The target was the plasmid mobilization relaxosome protein MobC from Sphingobacteriaceae, or possibly one domain of it: MPRRKAKECDLLQHKLQTRVNAAKFKQLSELAAKAANGSTSDLLRDILNNRQLVVHTVDKTLAEYMPELIRIRKEINAIGNNINQVTRYFNQCQEETKKIFFATRVAGLYEKSASKAEELLRVIEQLGERWLRK

The starting design was an 85-residue minibinder: SLYEEIREAARPILEVILGDDLKPEEVERVARFIYRVVQKAKRGRMSDSEAISAIKSIFLRYFEREMNGGDGGEDVAEYFERYEE

Predicted structure:
């Protein structure tokens, strides 16, 4: 495939310079850090072209994780209550077939608990990855 | 600060695991552990993968302790000491 040459009108041939005060410099630096390219020059070019700033998505905040954590806690508590109830039936039951049924039920509830622990570990992993980037 | 972010995230996670048994000093200890692990990884003394694994492991040890009726608290303390340098 032939390579396309850049149009001359797209070449970055001219340099513009000015000075800003410390407050404006801090503001522009913070915006550039959030931009997809991360450069002050790219930020300024986007502004000059009347474009919306392309901001890297800010890491998901703790508030955005809280509904998931609350749901996981409620589900773990519900599983625990079910385990306690079925275990009580197992201990009271004398019939072998029913005891096997209750034991199988408890094993299934423990598997559900392990699954919820894995959901929690995924949240922890995501938080850890974000802390490493900061 | 990064430490404060870690502490505020660790609290609700420990609340999921420990519930009403959660003590304020445990939140601070877990936060210090995670902060040190993150700092070691940023300094190149630990890979990012090892850091994530260590962070996940401390919460998993708390979870396993709760599944055993609170036994194993000394194992958690020994795990913290592994990374306090």
């Amino acid at each position: 495939m032939p390579r396309r040459k850049a149009k001359e009108c797209d070449l970055l041939q001219h340099k513009l310079q000015t000075r800003v005060n410390a407050a404006k410099f801090k503001q522009l630096s913070e915006l550039a850090a959030k931009a997809a390219n991360g450069s002050t020059s790219d930020l300024l070019r986007d502004i000059l072209n009347n474009r919306q700033l392309v901001v890297h998505t800010v890491d998901k905040t703790l508030a955005e994780y809280m509904p998931e954590l609350i749901r996981i806690r409620k589900e773990i508590n519900a599983i625990g209550n079910n385990i306690n109830q079925v275990t009580r039936y197992f201990n009271q039951c004398q019939e072998e077939t029913k005891k096997i049924f209750f034991a199988t039920r408890v094993a299934g509830l423990y598997e559900k608990s392990a699954s919820k622990a894995e959901e929690l570990l995924r949240v922890i992993e995501q938080l850890g990855e974000r802390w490493l980037r900061k | 600060s990064l430490y404060e972010e870690i502490r505020e995230a660790a609290r609700p996670i420990l609340e999921v695991i420990l519930g009403d048994d959660l003590k304020p000093e445990e939140v601070e200890r877990v936060a210090r552990f995670i902060y040190r692990v993150v700092q070691k990884a940023k300094r190149g003394r630990m890979s990012d993968s090892e850091a994530i694994s260590a962070i996940k492991s401390i919460f998993l040890r708390y979870f396993e302790r709760e599944m055993n009726g609170g036994d194993g608290g000394e194992d958690v303390a020994e795990y913290f000491e592994r990374y306090e340098e």

The site was largely helical, running from the target's Leu62 to Arg73 and from Tyr110 to Lys134. The binder met it with its first three helices. All structures and binding outcomes here were estimated by computation, and none was measured. Each variant was built on the incumbent, the best design so far, and compared with it.

The first variant was A9V/P12S/I52K. Ala9 had rested on the target's Leu62 and Trp131, Pro12 on Leu62, Met66 and Leu69, and Ile52 on the stretch from Glu125 to Leu132. All told, it was predicted to bind more weakly. Val9 added target Leu127 and Lys52 formed salt bridges with Glu125 and Glu129, but these may not have repaid the nonpolar packing lost at binder positions 12 and 52.

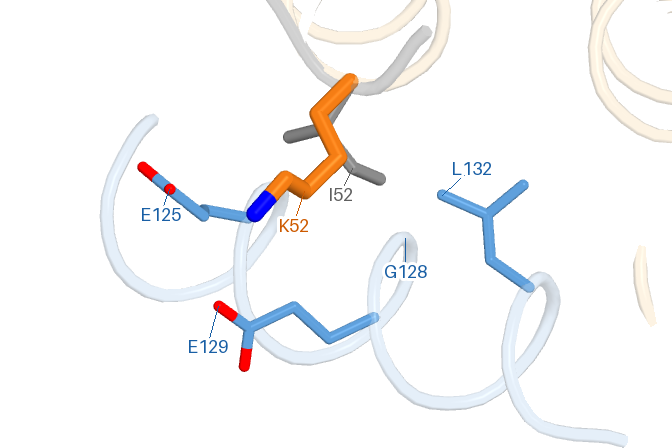
I52K near target Glu125, Gly128, Glu129 and Leu132, with the old side chain gray, the new one orange and the target's residues blue. Each close-up shows one of several predicted models, with close polar atoms joined by dashes; the description keeps to bonds found in a majority of the models.

In the unchanged starting design, Ile6 and Ala9 touched the target's Trp131, and Ala51 its Leu132. Following I6M/A9G/A51G, predicted binding was essentially unaltered. Met6 kept its predecessor's contact while both glycines largely lost theirs, suggesting that the alanine methyl groups contributed little.

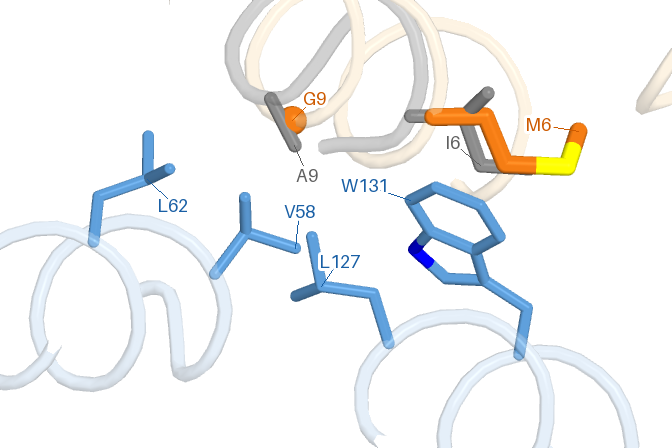
A9G and I6M near target Val58, Leu62, Leu127 and Trp131.

E5Y/V38I/F63E replaced residues that met the target's Lys134, Trp131 and Leu132, and Ala117, respectively. Set against the incumbent, it was a weaker binder in the model. Ile38 kept its partners, Tyr5 traded a salt bridge for packing, and Glu63 only grazed target Ser113. A carboxylate probably suited the small nonpolar Ala117 poorly.

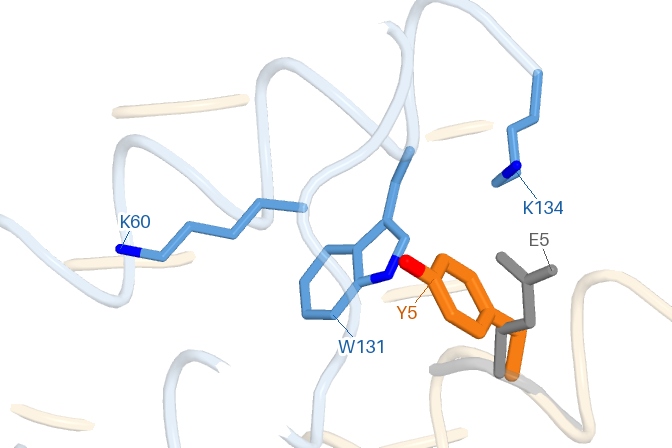
E5Y near target Lys60, Trp131 and Lys134.

Next came E8D/A41L/I55A. Glu8 and Ala41 had only brushed the target's Leu62 and Leu132, whereas Ile55 lay against Trp131. These changes gave a severely compromised predicted affinity. No reliable complex emerged, so crowding at binder position 41 and a cavity at 55 were only guesses.

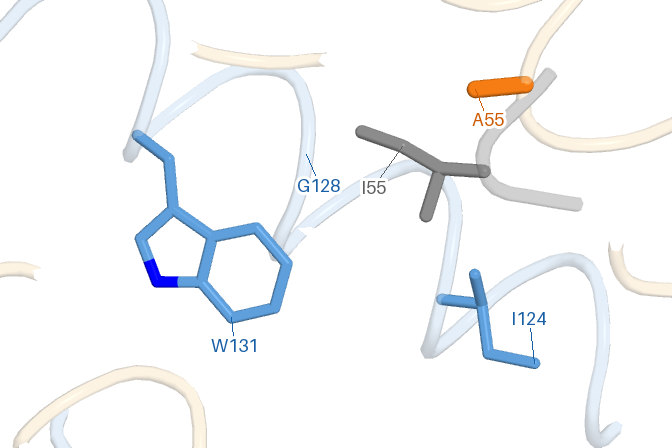
I55A, laid onto the incumbent's pose, near target Ile124, Gly128 and Trp131.

E8D/D48N/K56R repeated one change and altered two residues that touched the target's Leu132 and Leu121. It preserved computed binding. Arg56 gained a salt bridge with target Glu125, to no evident benefit. Asp8 appeared harmless, which shifted suspicion for the previous result to A41L or I55A.

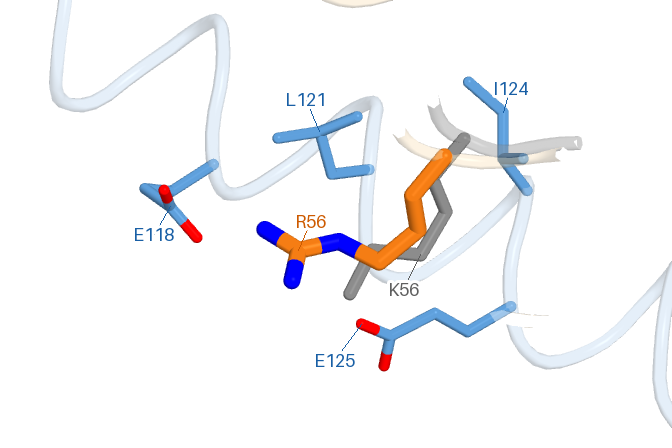
K56R near target Glu118, Leu121, Ile124 and Glu125.

In V16I/F59Y/F63Y, the old valine had touched the target's Leu69, Arg73 and Leu120, and the phenylalanines Ile124 and Ala117. Overall, this variant was expected to bind no differently. Ile16 and Tyr59 kept their partners, as conservative changes often do. Tyr63 left Ala117 and the binder's Ile55 left Trp131, so neither contact seemed indispensable.

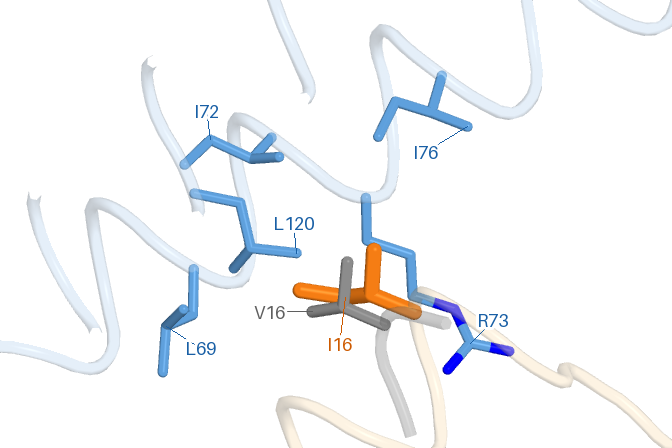
V16I near target Leu69, Ile72, Arg73, Ile76 and Leu120.

E5R/D48R/F80S removed Glu5, which paired with the target's Lys134, Asp48, which touched Leu132, and Phe80, which had no steady partner. Predicted binding was enhanced, and this became the incumbent. Arg48 kept Leu132 and added a salt bridge and a backbone hydrogen bond to target Glu129. Neither Arg5 nor Ser80 made steady contact, so the charge reversal beside Glu129 was the likeliest cause, although it was not isolated.

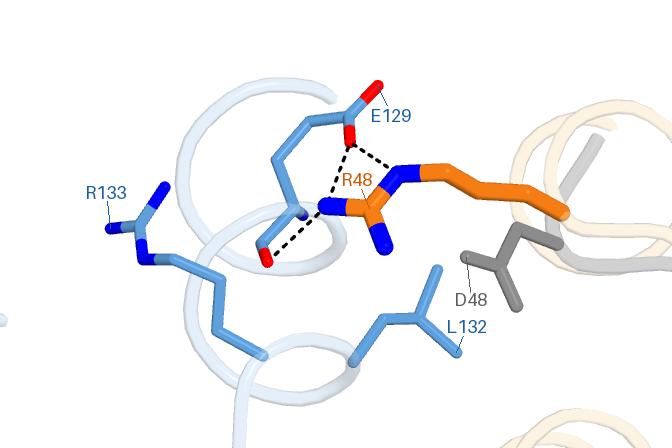
D48R near target Glu129, Leu132 and Arg133.

A9Q/F59Y/M67L changed residues lying on the target's Leu62 and Trp131, Ile124, and Tyr110 and Ser113, respectively. Against the new incumbent, it was a weaker predicted binder. Gln9 hydrogen-bonded to Trp131 but left Leu62, Leu67 barely reached its partners, and the binder's Pro12 lost Leu69. Tyr59 had been tolerated before, so a longer side chain at position 9 may have disturbed the first helix.

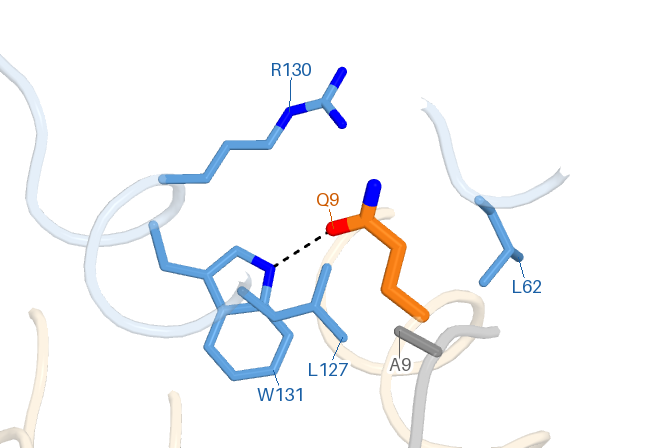
A9Q near target Leu62, Leu127, Arg130 and Trp131.

Before E8N/F63W/M67Q, Glu8 skimmed the target's Leu62, Phe63 touched Ser113 and Ala117, and Met67 touched Tyr110 and Ser113. The changes improved the modelled affinity and were carried forward. Trp63 held Ala117 and reached target Ile76, while Asn8 and Gln67 hardly made contact. The larger ring plausibly helped by spanning two target helices.

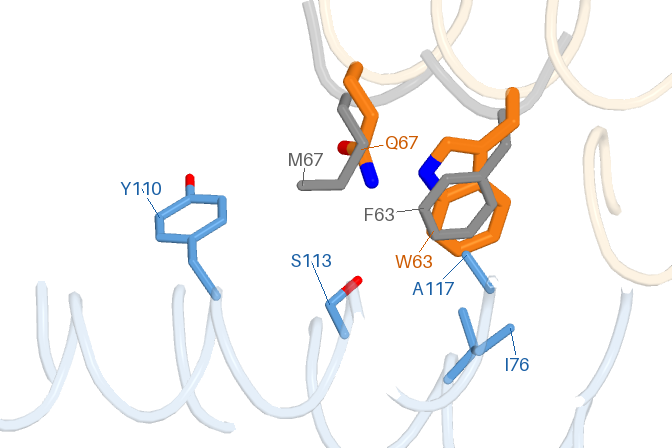
F63W and M67Q near target Ile76, Tyr110, Ser113 and Ala117.

V16W/R48F/W63V altered the binder's contacts with target Arg73 and Leu120, Glu129 and Leu132, and Ile76 and Ala117, respectively. It greatly loosened predicted binding. Without a trustworthy complex, excess bulk at position 16, lost charge at 48 and lost reach at 63 all remained candidates.

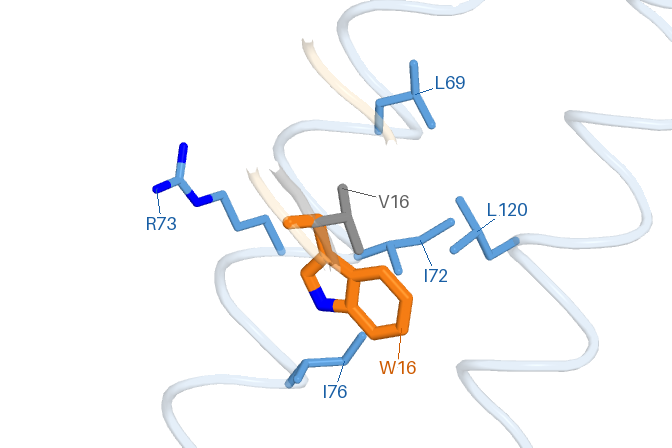
V16W, laid onto the incumbent's pose, near target Leu69, Ile72, Arg73, Ile76 and Leu120.

A9L/I17F/A41K enlarged residues beside the target's Leu62 and Trp131, Leu120, and Leu132, respectively. Taken together, it was computed to bind far more weakly. All three new side chains touched the target, but the binder's Leu2 and Lys42 lost contacts with Trp131, and Asp20 lost its salt bridge with Arg73. The added bulk may have pushed the binder out of position.

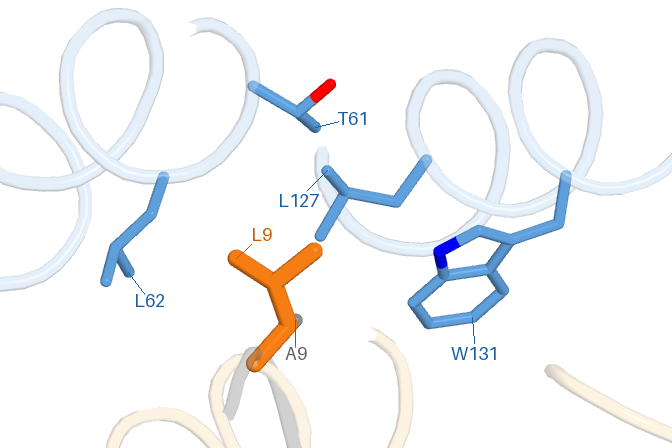
A9L near target Thr61, Leu62, Leu127 and Trp131.

D20F/R48Y/K56S replaced residues then forming salt bridges with the target's Arg73, Glu129 and Glu125, respectively. Predicted binding was sharply reduced. Tyr48 still held target Leu132 and hydrogen-bonded to its backbone, but Phe20 and Ser56 made only glancing contact. Losing these charge pairs together was the probable cost.

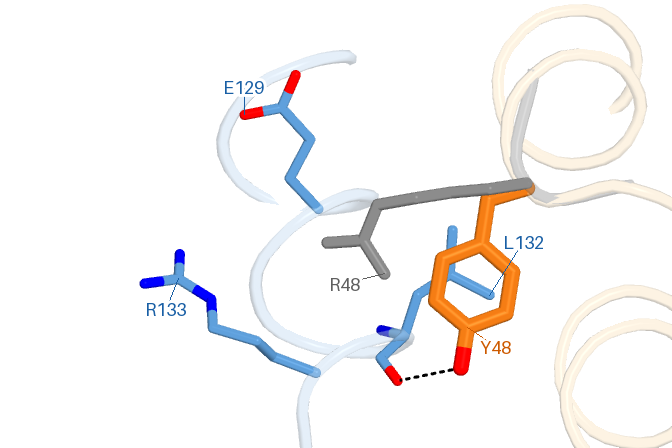
R48Y near target Glu129, Leu132 and Arg133.

In R48P/K56I/W63F, the old arginine and lysine had paired with the target's Glu129 and Glu125, and the tryptophan had touched Ile76 and Ala117. This was a much weaker binder than the incumbent in the prediction. No dependable complex was obtained. Beyond the lost charges, proline may have strained the binder's third helix.

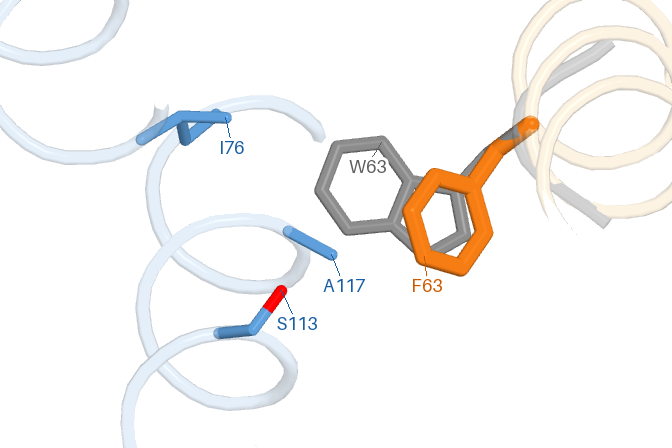
W63F, laid onto the incumbent's pose, near target Ile76, Ser113 and Ala117.

R5Q/I13T/K56Y changed Arg5, by then against the target's Asp59, Ile13, among Leu69, Leu120 and Ile124, and Lys56, beside Leu121 and Glu125. The expected affinity was badly compromised. Again no convincing complex formed, though a smaller, polar threonine in that hydrophobic cluster was a reasonable suspect.

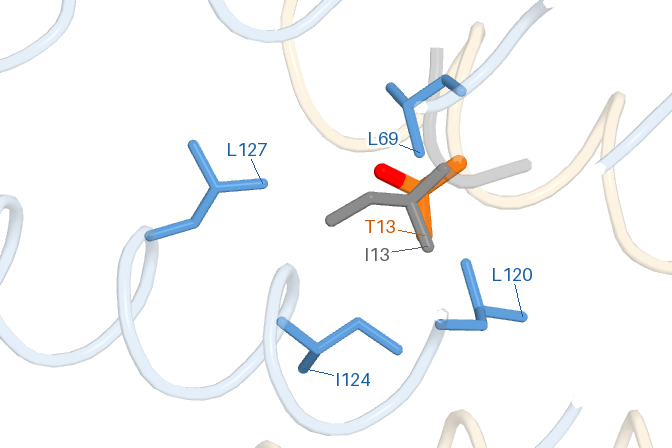
I13T near target Leu69, Leu120, Ile124 and Leu127.

Ahead of V16I/I17H/L60F, Val16 touched the target's Arg73 and Leu120, Ile17 touched Leu120, and Leu60 grazed Leu121. The changes loosened modelled binding. Ile16 reached target Ile76 and Phe60 settled on Leu121, but His17 barely met Leu120, and the binder's Pro12 and Asp20 lost Leu69 and Arg73. Since Ile16 had been tolerated, the polar histidine or bulky phenylalanine was more likely responsible.

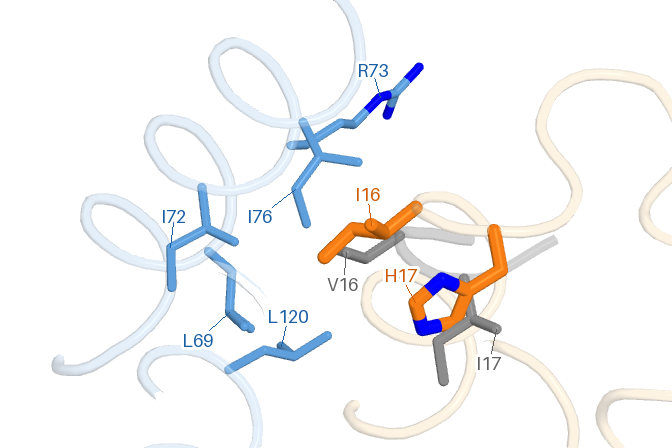
V16I and I17H near target Leu69, Ile72, Arg73, Ile76 and Leu120.

E15D/K42S/R48I altered salt bridges from Glu15 and Arg48 to the target's Arg73 and Glu129, and Lys42's hydrogen bonds to the backbone of Trp131 and Arg133. In sum, it was predicted to bind far more weakly. Asp15 kept its bridge, but Ser42 lost contact and Ile48 retained only Leu132. The binder's Leu2 and Val38 also left Trp131, and Asp20 left Arg73. The two long basic side chains had probably helped secure the target's C-terminal end.

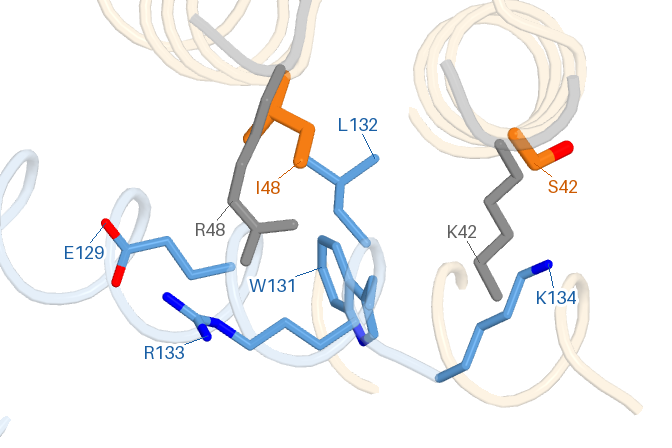
R48I and K42S near target Glu129, Trp131, Leu132, Arg133 and Lys134.

P12A/G19Q/E26Q replaced Pro12, on the target's Met66 and Leu69, Gly19, barely touching Arg73, and Glu26, with no steady partner. Computed binding was enhanced, making this the incumbent. Ala12 kept Met66, Gln26 stayed clear, and Gln19 hydrogen-bonded to both the side chain and backbone of Arg73. The binder's Val16 gained Leu69 and Ile72, although Glu15 lost its salt bridge. The new hydrogen bonds and a more regular helix without proline may both have helped.

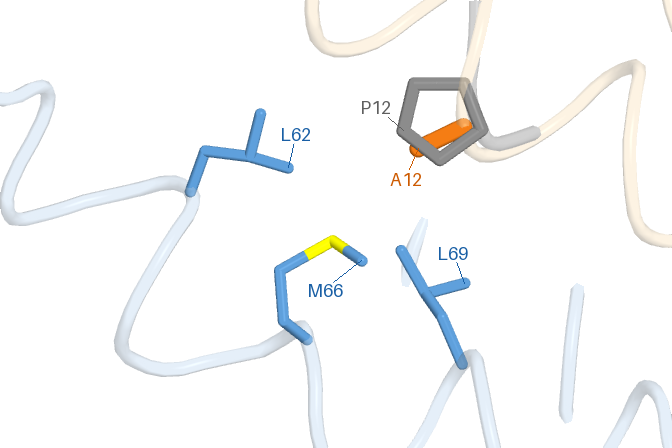
P12A near target Leu62, Met66 and Leu69.

A12M/K56E/W63F changed residues resting on the target's Met66, Leu121, and Ile76, Ser113 and Ala117, respectively. Compared with the incumbent, it was a weaker predicted binder. Met12 added target Leu62 and the binder's Gln67 gained Tyr110 and Ser113, but Glu56 sat close to the like-charged Glu125 and Phe63 kept only Ala117. Repulsion and the smaller ring probably outweighed the gains.

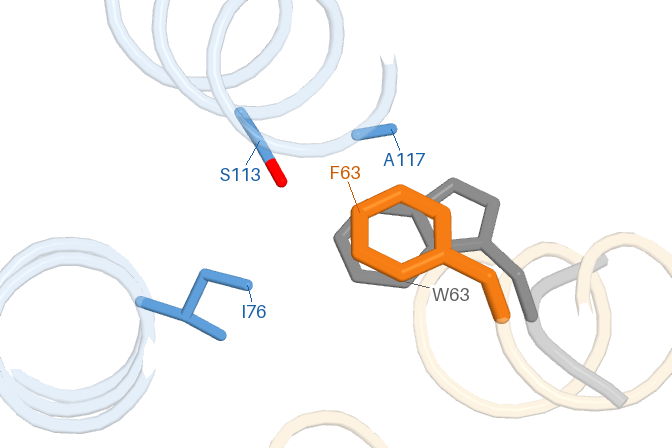
W63F near target Ile76, Ser113 and Ala117.

The best design therefore combined E5R/D48R/F80S, E8N/F63W/M67Q and P12A/G19Q/E26Q, and was predicted to bind far better than the starting design: SLYERIRNAARAILEVILQDDLKPEQVERVARFIYRVVQKAKRGRMSRSEAISAIKSIFLRYWEREQNGGDGGEDVAEYSERYEE

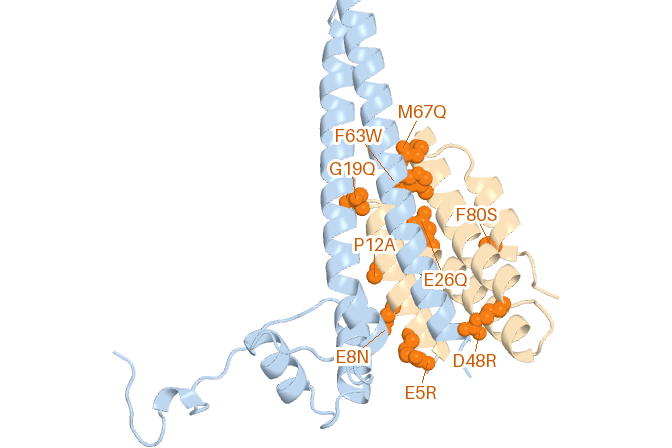
The final complex, with the target pale blue, the binder pale orange and side chains differing from the start as orange spheres.

The predictions favored hydrophobic coverage of two parts of the target. Its Trp131 and Leu132 were enclosed by the binder's Leu2, Ile6, Ala9, Ile34, Val38, Ala51, Ile52 and Ile55. Its Leu69, Ile72, Leu120 and Ile124 were covered by the binder's aliphatic Ile13, Val16 and Ile17 and aromatic Phe59, with Trp63 extending the patch to target Ile76 and Ala117.

Around that core, they favored matched polar side chains on the binder: Arg48 for target Glu129, Lys42 for the backbone of Trp131, Gln19 and Asp20 for Arg73, and lysine or arginine at 56 near Glu125. They disfavored variants that enlarged binder positions 9 or 41, put polar residues at 13, 17 or 52, placed acids at 56 or 63, or gave up the basic residues at 42 and 48. Because the changes always came in groups, these preferences remained inferences about each position.